# Shaping a minibinder for a CBS domain protein

The target is a CBS domain-containing protein from Myxococcia, possibly one domain of a longer chain.

Target sequence: MSSSDRPIRDFMTPSVHTISMESTLPEARNLMQEHGIRHLPVLDEGKLVGLLSDRDLARLEGFPMVDFNLVSVPDAMSEQPYVVSPDTAALEVVRTMRDQRYGSAIVTEAGKVVGVFTTTDALRALADEWS

Starting binder, 76 residues: MSEAERRRARELARAWRRLRRRAEEEVEKYGNQPEAVRIAREIIREGDRAIEESPDPAFAAKLFIILLKQILIALQ

The target's site combines a hydrophobic patch (Leu60, Phe63, Met65, Val66, Val71), charges around it (Asp56, Arg59, Asp75) and a polar flank (Ser78 to Gln80, Gln100 to Tyr102). The binder's third helix covers the patch, and its first helix follows the flank.

All structures and binding effects here are computed estimates, untested by experiment. Each round alters the working design, the best so far, and is compared with it. Swaps are always in the binder.

## The hydrophobic patch

Round 1. Binder Arg7 hydrogen-bonds to target Gln80, and Phe59 rests against target Arg59, Leu60 and Phe63. What does proline in place of each do?

Result: The variant ranks far lower, with no reliable placement on the target. Proline probably disrupts both helices, besides removing their contacts.

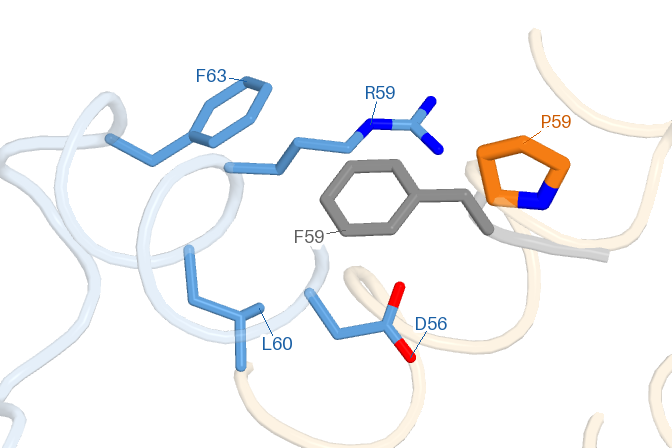
Proline at binder position 59, overlaid on the earlier pose near target Arg59, Leu60 and Phe63, with the old side chain gray, the new orange and the target blue. In every panel, a dashed line is a polar contact in that particular model; some don't hold up in repeat predictions, and the text doesn't count them.

Round 2. Binder Gln70 hydrogen-bonds to the backbone of target Met65 and Asp67. How does phenylalanine in place of Gln70 fare, with asparagine in place of Phe59?

Result: Computed binding goes down, and the pose changes. Asn59 hydrogen-bonds to target Asp56, while Phe70 meets target Val66, Asp67, Leu70 and Val71. These contacts apparently cannot replace the lost ring and backbone bonds.

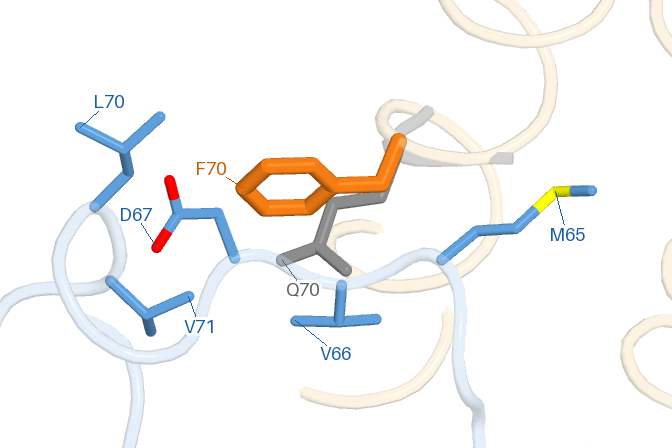
Phenylalanine at position 70 near target Val66, Asp67 and Val71, with the old binder overlaid on the new pose.

Round 3. Binder Ile66 nestles among target Leu60, Val66 and Val71. What about tryptophan in place of both Ile66 and Phe59?

Result: The pair is predicted to be strongly deleterious, and the docking becomes uncertain. One or both rings may be too bulky.

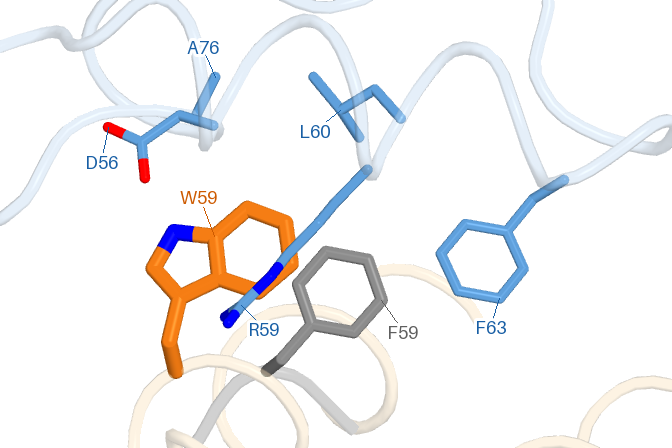
Tryptophan at position 59 beside target Arg59, Leu60 and Phe63.

Round 4. Binder Asp56 forms a salt bridge with target Arg59. What follows from serine in place of that aspartate and glutamate in place of Phe59?

Result: Computed binding drops steeply, and no dependable pose emerges. The swaps remove a charge pair and likely push a carboxylate against hydrophobic surface.

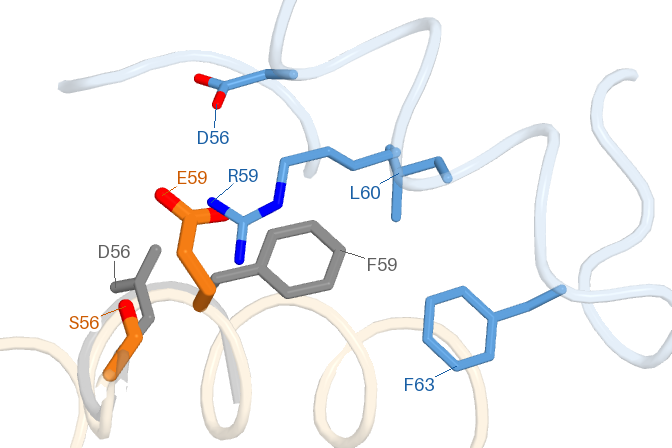
Glutamate at position 59 and serine at 56, overlaid on the earlier pose near target Arg59, Leu60 and Phe63.

Round 5. How does the patch respond to just valine in place of Ile66, its partner at target Leu60, Val66 and Val71?

Result: This ranks far lower, without a trustworthy complex. Valine is only one carbon smaller, suggesting that the fit depends on isoleucine's reach.

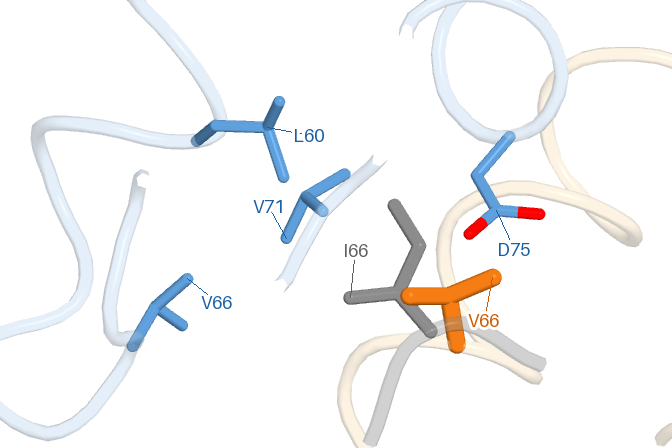
Valine at position 66 facing target Leu60, Val66 and Val71.

Round 6. Binder Leu63 and Phe59 both touch target Phe63. What happens with methionine in place of Leu63 and valine in place of Phe59?

Result: The swaps are predicted to diminish binding greatly, leaving the pose unresolved. Both newcomers are hydrophobic, so size and shape probably matter too.

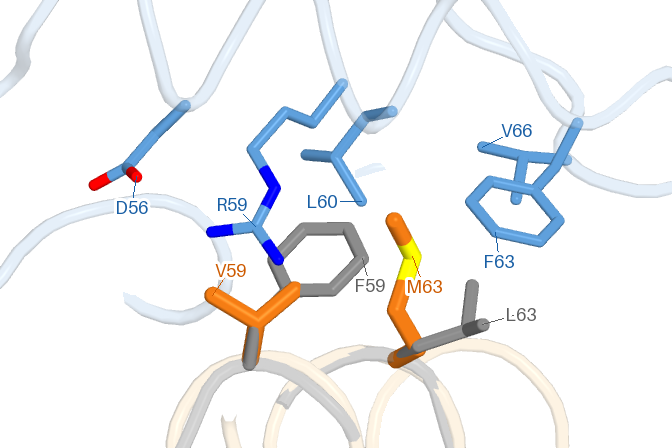
Valine at position 59 and methionine at 63, overlaid on the earlier pose near target Leu60 and Phe63.

Round 7. Binder Glu3 only grazes target Gln100. What comes of glutamine in place of Glu3, plus aspartate in place of Ile66?

Result: The variant ranks much lower and cannot be placed convincingly. Burying a charge in the patch is the likelier cause, though neither swap is tested alone.

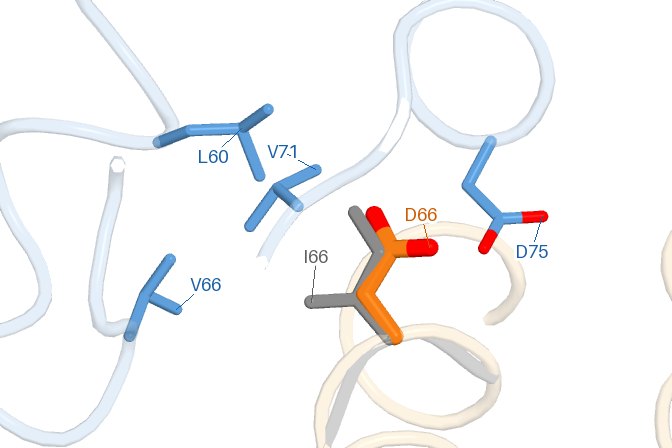
Aspartate at position 66, overlaid on the earlier pose near target Leu60, Val66 and Val71.

## The polar flank and the rim of the patch

Round 8. Binder Glu5 leans against target Arg101. What is the effect of proline in place of Glu5?

Result: Computed binding goes down. Pro5 makes no lasting contact, and binder Ser2 and Ala4 lose their hydrogen bonds to target Gln100, although Lys62 gains one to target Met77's backbone. Proline may distort the start of the helix.

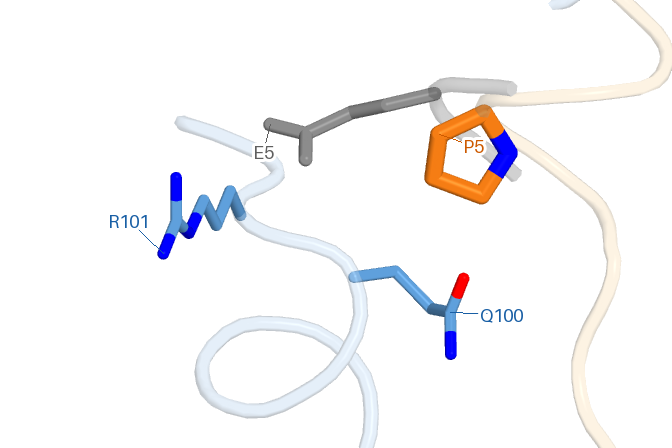
Proline at position 5 near target Gln100 and Arg101.

Round 9. Binder Glu11 just brushes target Gln80. How does histidine in place of Glu11 compare?

Result: It ranks higher and becomes the working design. His11 hydrogen-bonds to target Glu79, plausibly turning repulsion between acids into a favorable pairing.

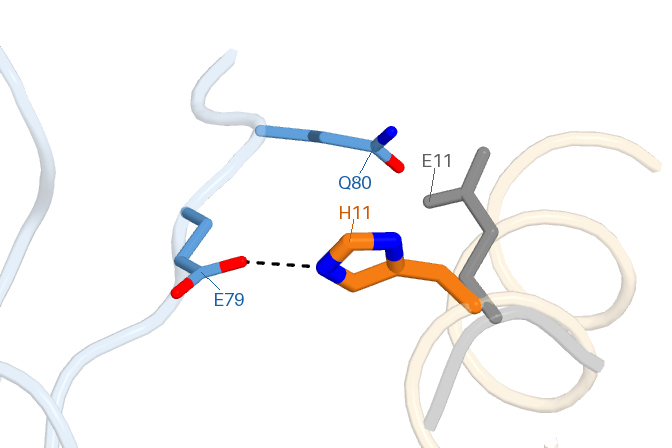
Histidine at position 11 beside target Glu79 and Gln80.

Round 10. Binder Lys62 bridges to target Asp56 and hydrogen-bonds to target Ala76's backbone. What about asparagine in place of both Lys62 and His11, the partner of target Glu79?

Result: A large loss of binding is predicted, with no credible docking. Short, neutral asparagine probably cannot reproduce the lysine's links, though either swap could contribute.

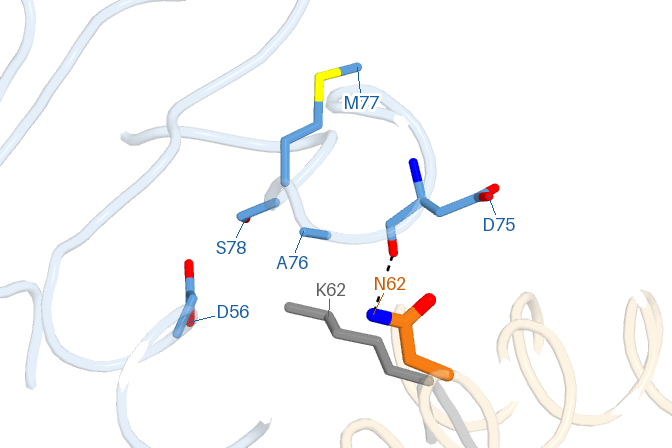
Asparagine at position 62 near target Asp56 and Ala76.

Round 11. Binder Lys69 forms a salt bridge with target Asp75. Where does serine in place of Lys69 lead, with lysine in place of His11?

Result: The variant ranks far lower, its position uncertain. Serine lacks the length and charge for that bridge, a possible explanation.

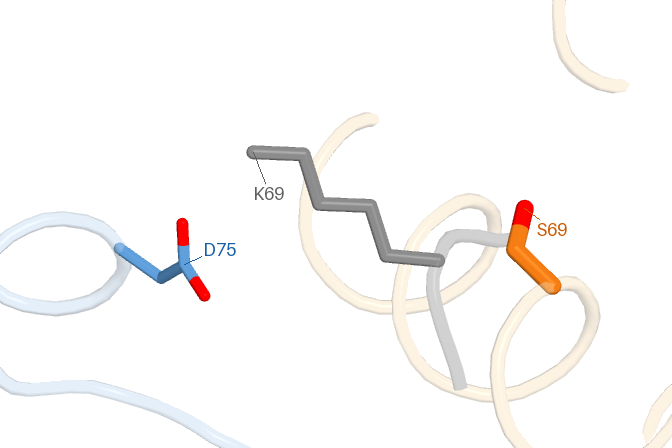
Serine at position 69 opposite target Asp75.

Round 12. Binder Ile66 now also touches target Asp75, while Gln70 keeps its backbone bonds. What do tyrosine in place of Ile66 and isoleucine in place of Gln70 bring?

Result: Computed binding falls sharply, and the model finds no clear arrangement. Tyrosine may crowd the patch, and isoleucine's side chain cannot hydrogen-bond.

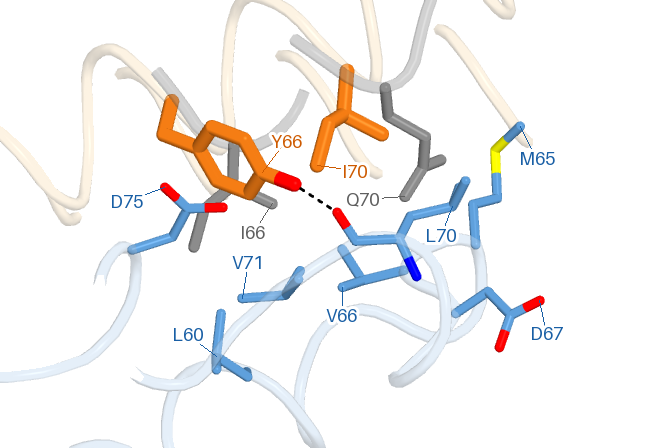
Tyrosine at position 66 and isoleucine at 70 near target Leu60, Met65, Val66 and Asp67.

Round 13. Binder Ser2 hydrogen-bonds to target Gln100's backbone, and Ala15 has no regular partner. How do threonine in place of Ser2 and lysine in place of Ala15 fare?

Result: The pair is predicted to boost binding and joins the working design. Thr2 keeps the bond and adds contact with target Arg101, while Lys15 forms a salt bridge with target Glu79. Either gain may offset the contacts lost from binder Glu5 to target Arg101 and Ile66 to target Asp75.

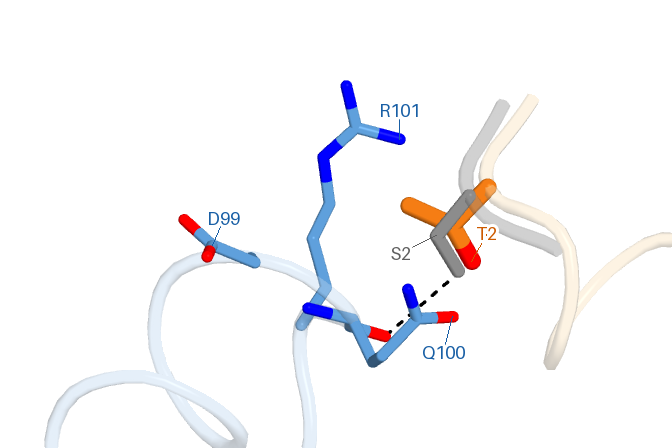
Threonine at position 2 beside target Gln100 and Arg101.

Round 14. Binder His11 and Lys69 hold target Glu79 and Asp75, respectively. What about lysine in place of His11, now with asparagine in place of Lys69?

Result: This ranks lower. Lys11 bridges to target Glu79, Asn69 hydrogen-bonds to target Asp75, and binder Lys15 gains a bridge to that aspartate. The rearrangement seemingly cannot match the original pairings, but Lys11 appears in round 11 too, so its share stays unclear.

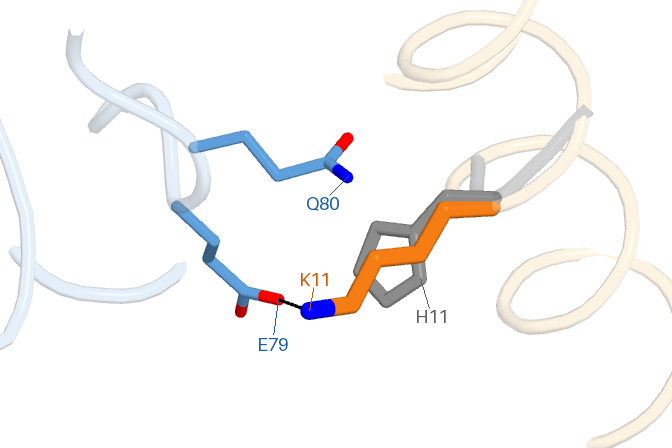
Lysine at position 11 beside target Glu79 and Gln80.

## The edges of the interface

Round 15. Binder Arg8 skims target Ser78 and Gln80, while Leu19 makes no consistent contact. What changes with glutamate in place of Arg8 and glutamine in place of Leu19?

Result: The pair is predicted to be neutral and is not kept. Neither newcomer engages firmly. Binder Arg7 gains a hydrogen bond to target Tyr102, and His11 settles against target Glu79 and Gln80, without evident benefit.

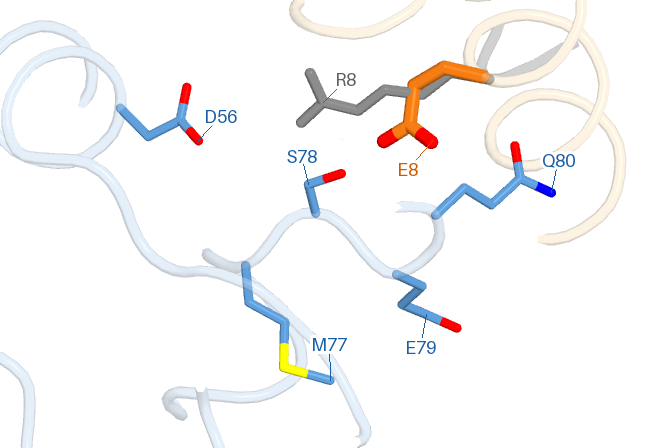
Glutamate at position 8 near target Ser78, Glu79 and Gln80.

Round 16. Binder Ala74 has no stable contact with the target. What does arginine in place of Ala74 do?

Result: Computed binding is essentially unchanged, so alanine stays. Arg74 merely brushes target Asp67 and Leu70, probably too loosely to matter.

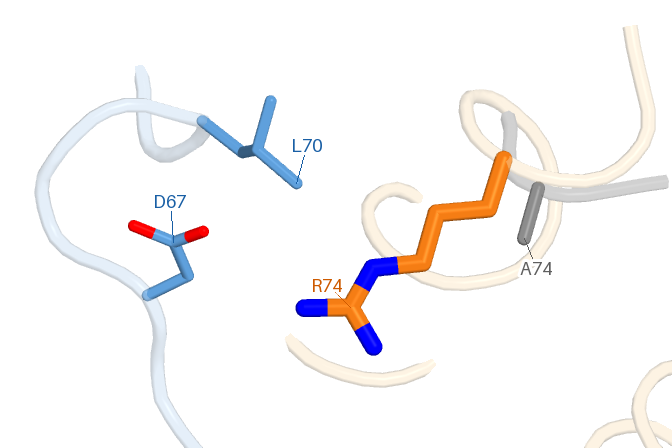
Arginine at position 74 near target Asp67 and Leu70.

Round 17. Binder Leu12 lacks a regular target partner, and Arg8 still skims the flank. How does asparagine in place of Leu12 fare with glutamate in place of Arg8?

Result: The pair is predicted to be beneficial and enters the working design. Glu8 hydrogen-bonds to target Ser78, binder His11 lies closer against target Glu79, and Ile66 regains target Asp75. Asn12 stays unengaged. Since Glu8 brings no gain in round 15, its partner swap may matter, though the contacts do not show how.

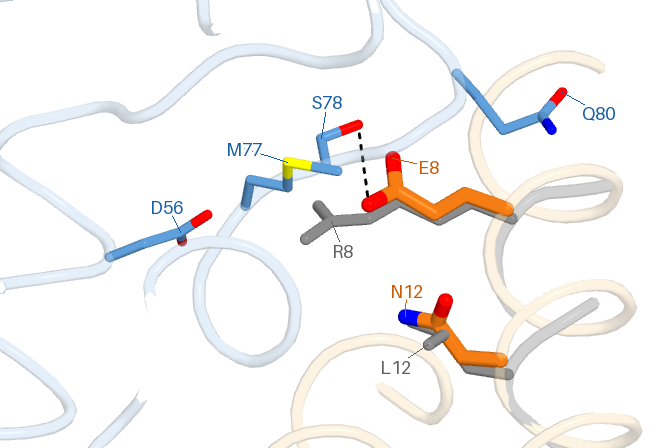
Glutamate at position 8 and asparagine at 12 near target Ser78 and Gln80.

Round 18. Binder Ile66 touches target Leu60, Val66, Val71 and Asp75, while Ala74 remains free. What about valine in place of Ile66, with arginine in place of Ala74?

Result: The variant ranks lower and is set aside. Binder Val66 keeps target Val66 and Val71 but loses Leu60 and Asp75, and Arg74 finds no lasting partner. Together with rounds 5 and 16, this points to the shorter side chain.

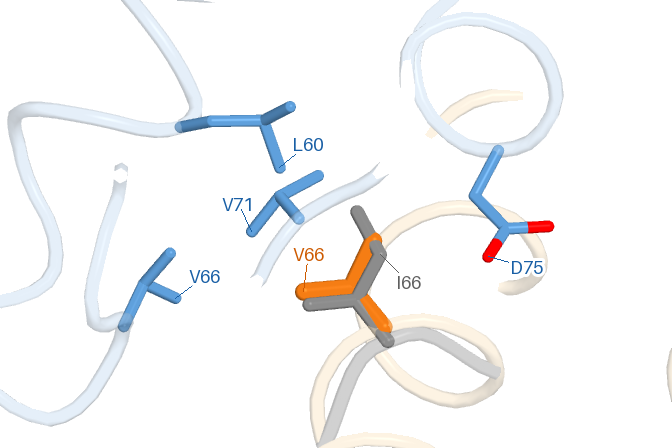
Valine at position 66 facing target Leu60, Val66, Val71 and Asp75.

## What this target wants

The best design comes from round 17 and carries Thr2, Glu8, His11, Asn12 and Lys15. It ranks far higher than the start, with a confidently predicted interface.

Final sequence: MTEAERREARHNARKWRRLRRRAEEEVEKYGNQPEAVRIAREIIREGDRAIEESPDPAFAAKLFIILLKQILIALQ

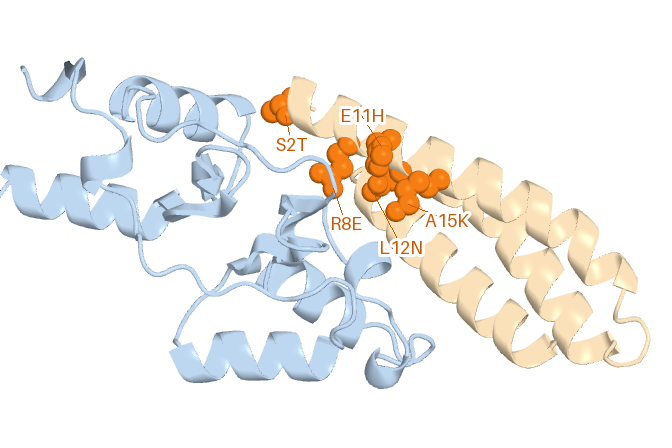
The final complex, with the target pale blue, the binder pale orange and the changed side chains as orange spheres.

The predictions favor a closely fitted hydrophobic center: binder Phe59, Leu63, Ile66 and Leu67 against target Leu60, Phe63, Met65, Val66 and Val71. Around it they favor opposite charges, with binder Asp56 meeting target Arg59, Lys62 meeting target Asp56, and Lys69 meeting target Asp75. Binder Gln70 supplies hydrogen bonds to the target's backbone. Apart from Ile66, support for these positions comes from paired swaps or modeled contacts.

The predicted gains arise in and beside the first helix. Target Glu79 suits a hydrogen-bond donor at binder position 11, with histidine the clearest case, and a positive charge at 15. Glu8 can reach target Ser78, and a small hydroxyl side chain at 2 holds target Gln100.

The predictions argue against prolines in the contacting helices, shorter replacements for the rim lysines, and smaller, bulkier or charged substitutes for Phe59 and Ile66.